Designing a minibinder against a DUF2384 domain-containing protein

Our target was a DUF2384 domain-containing protein from Chitinophagaceae, with this sequence: MSLPSNDTAAVKKIYKQYASFIQSDEENILSEPDAMYATAFNDMVIIANYDKDYAAGLLDVSYKTVTRYQKEEKKFSALQSDYILKTIVLFHKGVKVFGNNESFNRWLDKPAYGLGNIIPRSVITTVTGINFVMDELNRIEHGDLA

The starting design was this 76-residue minibinder: SVDVTELSPQGVVDFVAQADVEDPTEAGFDAALATVRQLIEVADRFSGEDRKRAIALAAYLRGKVRYDRRQARARQ

The two are predicted to dock like this:
Amino acid sequence: MSLPSNDTAAVKKIYKQYASFIQSDEENILSEPDAMYATAFNDMVIIANYDKDYAAGLLDVSYKTVTRYQKEEKKFSALQSDYILKTIVLFHKGVKVFGNNESFNRWLDKPAYGLGNIIPRSVITTVTGINFVMDELNRIEHGDLA
Amino acid sequence: SVDVTELSPQGVVDFVAQADVEDPTEAGFDAALATVRQLIEVADRFSGEDRKRAIALAAYLRGKVRYDRRQARARQ
């Protein structure tokens, strides 16, 4: 069974769900959410357009474990929940800067000069790396034509 | 490469997101900076959020080209 496609309606619905975290001007780097139900995994997969097995690996579990947690109405750990939230916030910001998911994903896969030519995709496997990339996106958004 | 003078607002975004300097010579960097100037002119014709985004991304691409040129010169 395939996961829901990353279309505009589903994405808008998810961002509405997480609006309180997205609307903050504060980067929310030190904030941790309450533990989330395992169904939040689907939100991350849709938003980031991730392969489900890859996304489960980011949470240090198998996809089979994710589906079991969902059936059991179990919550992820605080750390897993924070990673999901930060990924959703990251992609919201990235799509704001680049206008669409495809363009943001292309940028993630190329060396980013403001990060010393680090490939952003390579570091967003952790919350610390996500925060690092968020800072670069803010610099891009607020750059000027000096 | 691509004629940027007719790009839509989304076209400017897509161009910057995938942009790379294919010719790492001084002539290649000069051509890339000329393309950035054209992107700025195109972006200035847009309005609202489209204009703000396109200008910010043109500035980013300018920074990328300048950085890549510094790196290429350092390898000389």

Every structure and binding outcome described here was predicted by a model, and none was measured.

The first mutant, I40M/Y67T, ranked far lower than the starting design. The binder's I40, on helix 2, had rested against the target's L145, while its Y67, on helix 3, had lain against the target's Y113 and N117. With both replaced, the binder could not be placed reliably. Threonine offers much less surface than an aromatic ring, which may have mattered, but the two effects could not be separated.

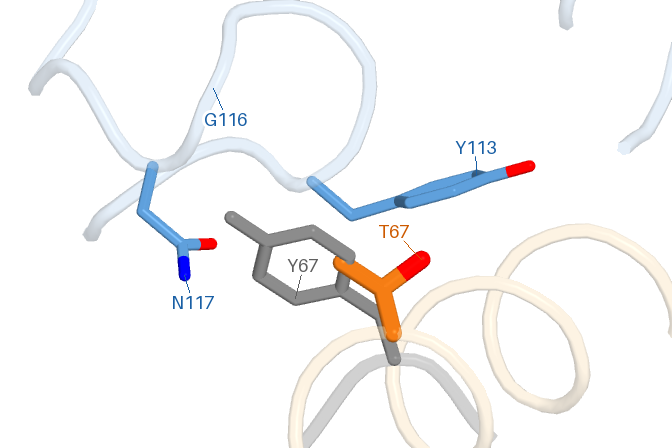
Y67T is shown near the target's Y113 and N117, with the old side chain gray, the new one orange and target residues blue. The close-ups each come from a single predicted structure, whose polar contacts are dashed; the text follows the consensus of the predictions, so the two can differ.

Q18D/G63W also scored below the start. The binder's Q18, on helix 1, had only grazed the target's R106 and K110, and its G63, on helix 3, had just reached the target's Y113. No dependable complex emerged. Perhaps tryptophan was too large for a space left by glycine, though either substitution could have been responsible.

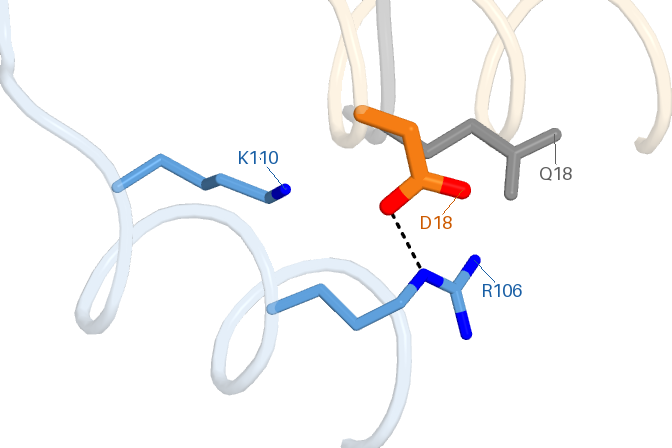
Q18D is shown beside the target's R106 and K110.

With Y60Q, predicted affinity decreased sharply. This tyrosine on the binder's helix 3 had formed a hydrogen bond with the target's W107 and nestled against W107, Y113 and I140. Glutamine can form hydrogen bonds too, yet the mutant's placement was uncertain, suggesting that this nonpolar patch needed the ring.

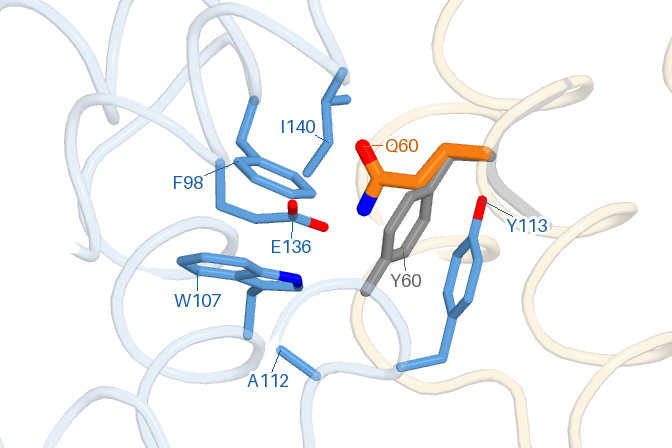
Y60Q is laid onto the earlier pose, near the target's W107, Y113 and I140.

I55R was predicted to bind far more tightly than the start and became the running best. Isoleucine, on the binder's helix 3, had leaned on the target's L145, and arginine did the same, so the contacts alone did not explain the gain. One possibility is that a positive charge suited the neighbourhood of the target's acidic D144, while arginine's long carbon stem preserved the nonpolar contact.

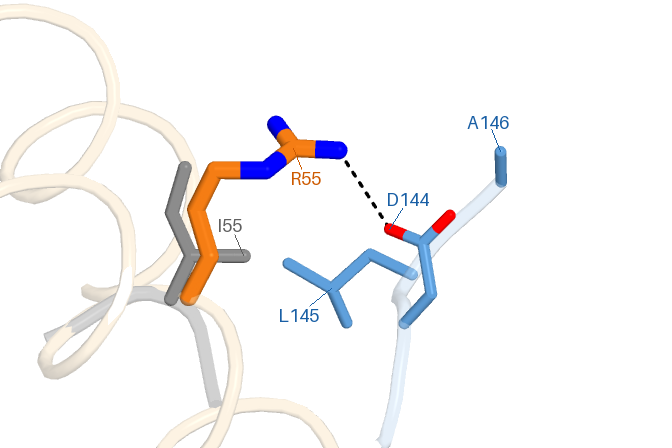
I55R is shown with the target's D144, L145 and A146.

On that new background, Y67Q scored far below the running best. The glutamine still touched the target's Y113, as the tyrosine had. Simply reaching that residue was apparently not enough: a broad ring probably made a better partner for it than a flexible amide.

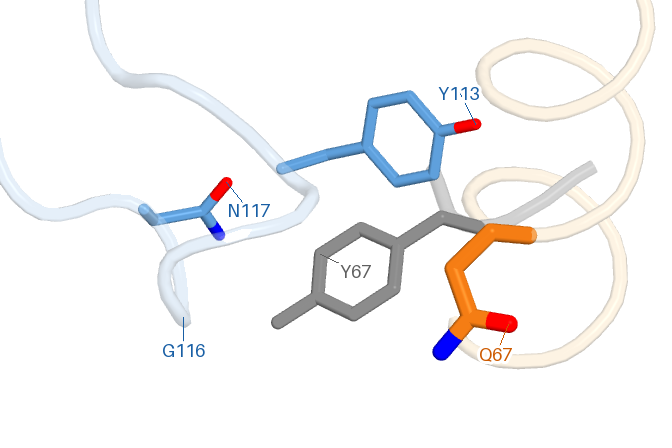
Y67Q appears beside the target's Y113, G116 and N117.

Y60I ranked far lower as well. Where the binder's tyrosine had engaged the target's W107, Y113 and I140, there was no longer a trustworthy arrangement. Isoleucine is nonpolar but short, branched and without a hydroxyl, so hydrophobicity alone seemed insufficient here.

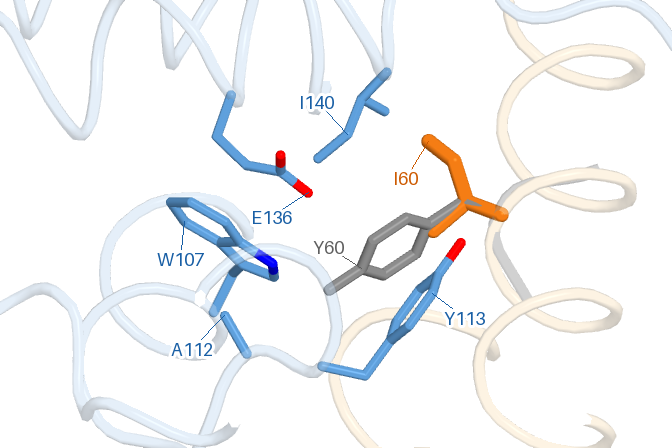
Y60I is overlaid on the earlier pose, with the target's W107, Y113 and I140.

A58Y was predicted to bind much more weakly than the running best. The alanine, on the binder's helix 3, had made only glancing contact with the target's L145, and the mutant's position on the target was unresolved. With so little contact to lose, a likely explanation is that the large ring crowded the interface or the binder's own helices.

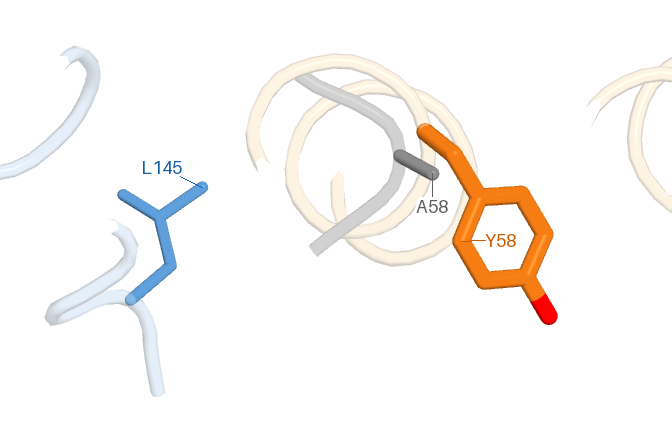
A58Y is shown near the target's L145.

Y60E/K64R was far inferior by the score. The binder's Y60 and K64, a helical turn apart, had both lain against the target's Y113, and the mutant gave no credible complex. Arginine kept the charge of lysine, whereas glutamate traded a ring for an acid beside nonpolar residues. That made Y60E the likelier cause, but K64R was not tested alone.

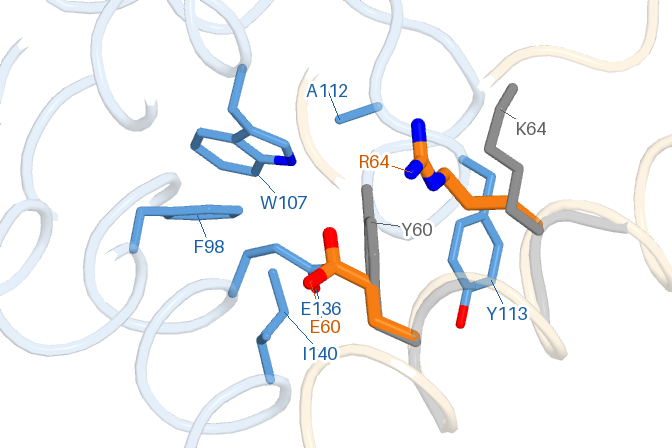
Y60E/K64R is laid onto the earlier pose, near the target's W107, Y113 and I140.

A59F/K64W brought a large decrease in predicted affinity. On the binder's helix 3, A59 had touched the target's L145, and K64 the target's Y113. Larger aromatic groups can bury more surface, but only where there is room. The binder could no longer be placed with confidence, so one or both may have been too bulky.

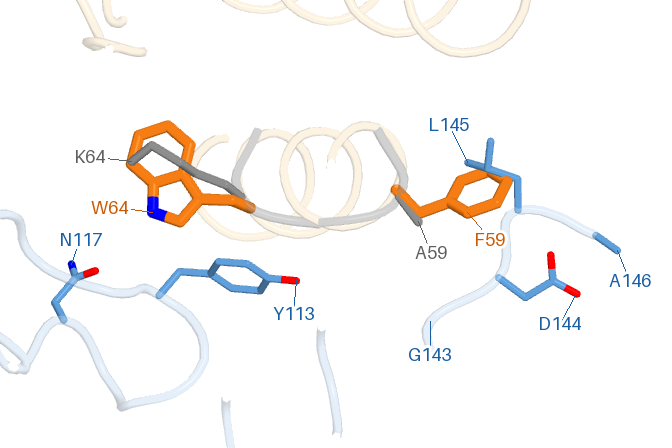
A59F/K64W is overlaid on the earlier pose, with the target's Y113, D144 and L145.

Y60E/G63Q scored far below the running best. It removed the binder's tyrosine that had bonded to the target's W107, and added a side chain where glycine had skimmed the target's Y113. The resulting complex was uncertain. Losing the tyrosine could have been enough, so we learned little about G63Q itself.

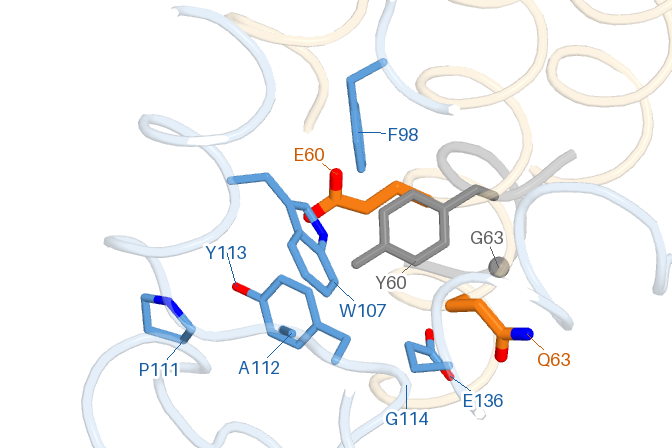
Y60E/G63Q is shown with the target's W107, A112 and Y113.

I40T ranked about level with the running best and was not kept. Threonine made no consistent contact with the target, so the isoleucine's contact with the target's L145 disappeared, as did those that the binder's R55 and A59 had made with it. Since this cost almost nothing, covering that leucine appeared to be dispensable.

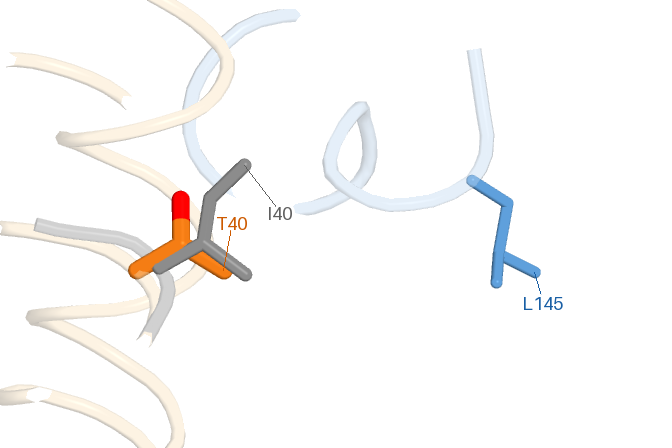
I40T appears near the target's L145.

K52A was predicted to bind far more weakly. This lysine on the binder's helix 3 had no lasting partner on the target, yet without it no reliable complex formed in the model. The contacts did not explain this. Its charge may have acted at a distance, or it may have supported the binder's fold.

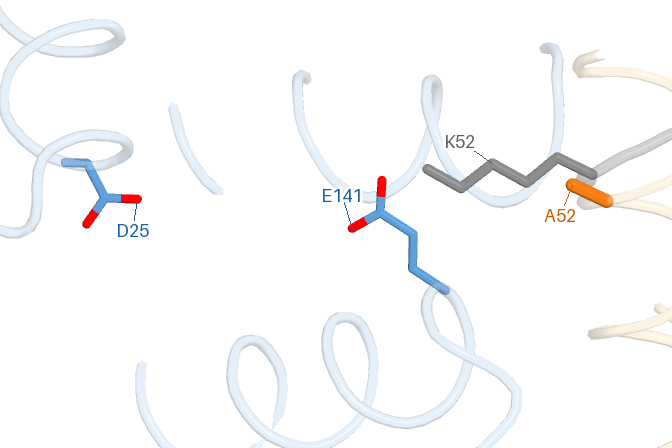
K52A is shown with the target's D25 and E141.

With Q18D/I40F, predicted affinity increased, and this mutant, still carrying R55, became the running best. The binder's D18 kept the backbone hydrogen bond that Q18 had made to the target's K110, and it also settled against the target's R106 in a salt bridge. The binder's F40 only brushed the target's D144. Binder positions 40, 55 and 59 all lost contact with the target's L145, and R55 now paired with the target's D144.

An acid facing a basic patch is a plausible source of the gain, although neither substitution was isolated. The result also suggested that G63W had been the trouble in Q18D/G63W.

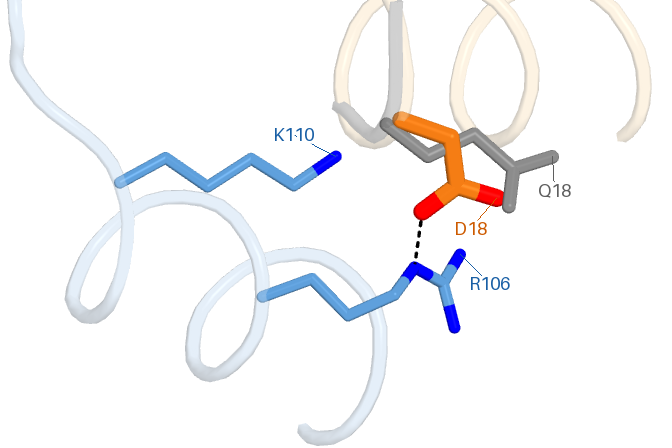
Q18D is drawn alongside the target's R106 and K110.

R55V/Y60Q ranked far lower than this new running best. Valine could not replace the salt bridge between the binder's R55 and the target's D144, and glutamine lacked the ring that had met the target's W107, Y113 and I140. The placement became doubtful. Because Y60Q had already been very costly alone, the share due to R55V remained unknown.

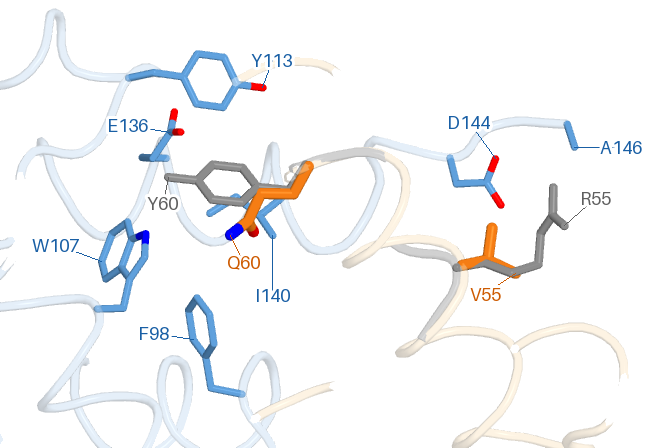
R55V/Y60Q is laid onto the earlier pose, near the target's W107, Y113 and D144.

R53F was far inferior by the score. The arginine, on the binder's helix 3, had donated a hydrogen bond to the backbone of the target's K96 and stretched along its V97 and G99. The mutant had no well-defined position on the target. Phenylalanine cannot donate that bond, and a rigid ring probably followed this stretch of backbone less well.

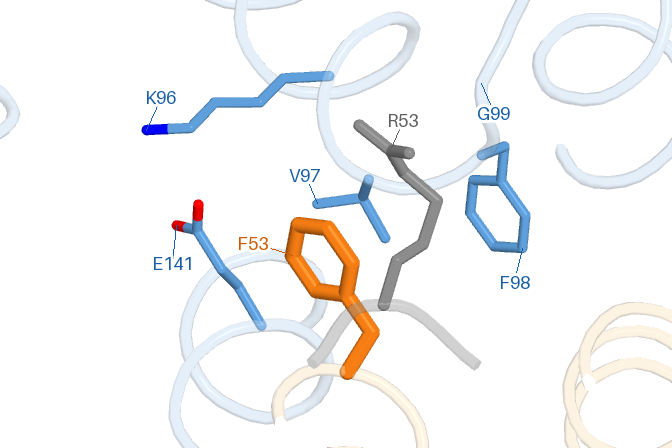
R53F is shown beside the target's K96, V97 and G99.

Y60K decreased predicted affinity greatly. The tyrosine's contacts with the target's W107, Y113 and I140 gave way to an unreliable complex. Lysine has length and can donate hydrogen bonds, but its thin, charged side chain presumably filled the site poorly.

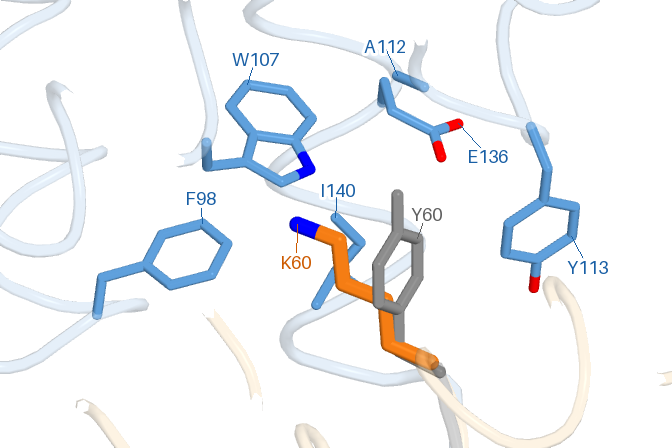
Y60K is overlaid on the earlier pose, with the target's W107, Y113 and I140.

Y60R, too, scored far below the running best. Arginine has a flat end that can stack on rings such as the target's W107 and Y113, but no convincing arrangement appeared. Polar, aliphatic and charged replacements had all fared badly, pointing to a need for tyrosine's neutral ring, perhaps together with its hydroxyl.

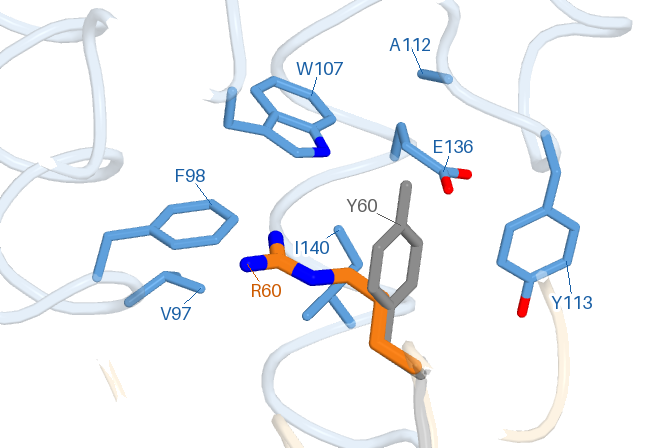
Y60R is laid onto the earlier pose, among the target's W107, Y113 and I140.

A17I was predicted to bind more tightly and became the running best. In the preceding design, this alanine on the binder's helix 1 had touched only the target's S103. Isoleucine reached the target's F98, S103, R106, W107 and K110, plausibly filling a hollow lined by rings and the carbon stems of basic residues.

The interface also adjusted elsewhere. The binder's Q10 gained a hydrogen bond to the target's S103 as the binder's D14 lost its own, and the binder's A59 met the target's D144. The binder's Y60 lost its close packing with the target's W107 but kept the hydrogen bond, and the binder's Y67 left the target's N117.

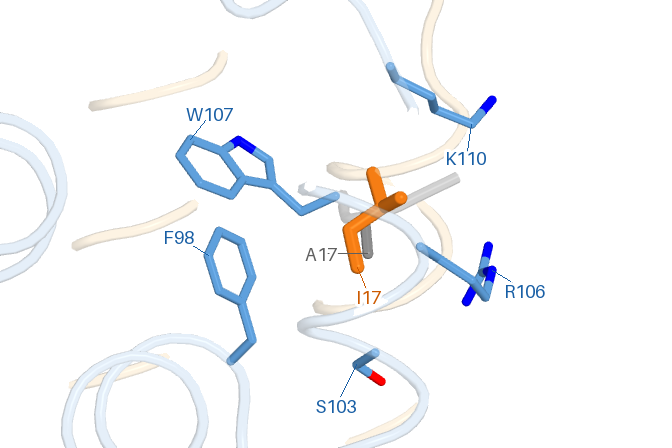
A17I is shown among the target's F98, S103, R106, W107 and K110.

I17N left predicted affinity about the same, so isoleucine stayed. Asparagine kept the contact with the target's F98 and exchanged the remaining packing for a hydrogen bond to the backbone of the target's S103 and a backbone hydrogen bond to its K110. Polar bonds apparently made up for the lost surface, so this position did not seem to demand a hydrophobic residue.

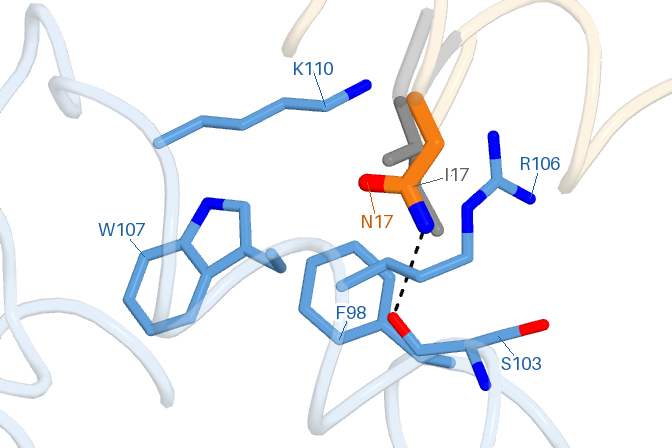
I17N is drawn with the target's F98, S103 and K110.

The best design overall carried A17I/Q18D/I40F/I55R. It ranked far higher than the start, had a confidently predicted interface, and had this sequence: SVDVTELSPQGVVDFVIDADVEDPTEAGFDAALATVRQLFEVADRFSGEDRKRARALAAYLRGKVRYDRRQARARQ

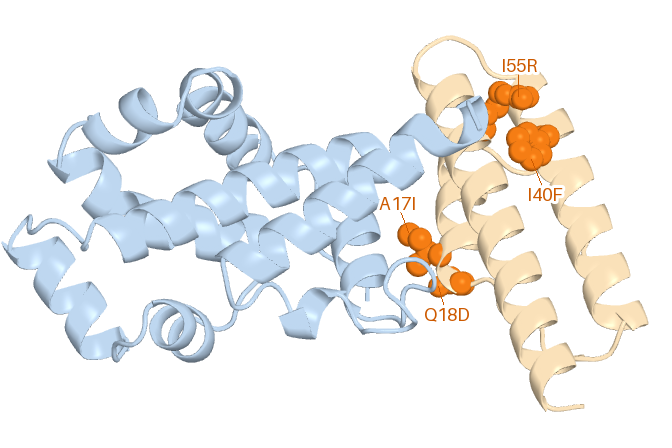
The whole final complex is shown with the target pale blue, the binder pale orange and the side chains that differ from the start as orange spheres.

So what did this target want from a binder? The predictions favored an interface carried by helices 1 and 3. On helix 3, they favored tyrosine at 60, bonded to the target's W107 and seated against its Y113 and I140, with another tyrosine at 67 against the target's Y113. They also favored positive residues on that helix: arginine at 53 for the backbone of the target's K96, arginine at 55 near the target's D144, and lysine at 52, for reasons the contacts left open.

On helix 1, they favored a medium-sized side chain at 17, either isoleucine or asparagine, joining the binder's V13 and L57 around the target's F98. In the best model, the binder's acidic D14 and D18 formed salt bridges with the target's R106, and D18 also with the target's K110, though neither acid was tested alone. Binder position 40 looked tolerant.

Above all, the predictions argued against replacing the binder's Y60 or Y67 with nonaromatic residues, or giving up its K52 or R53. They also disfavored a bulky ring at binder position 58, and possibly added bulk at 59, 63 and 64, where the evidence came only from paired substitutions.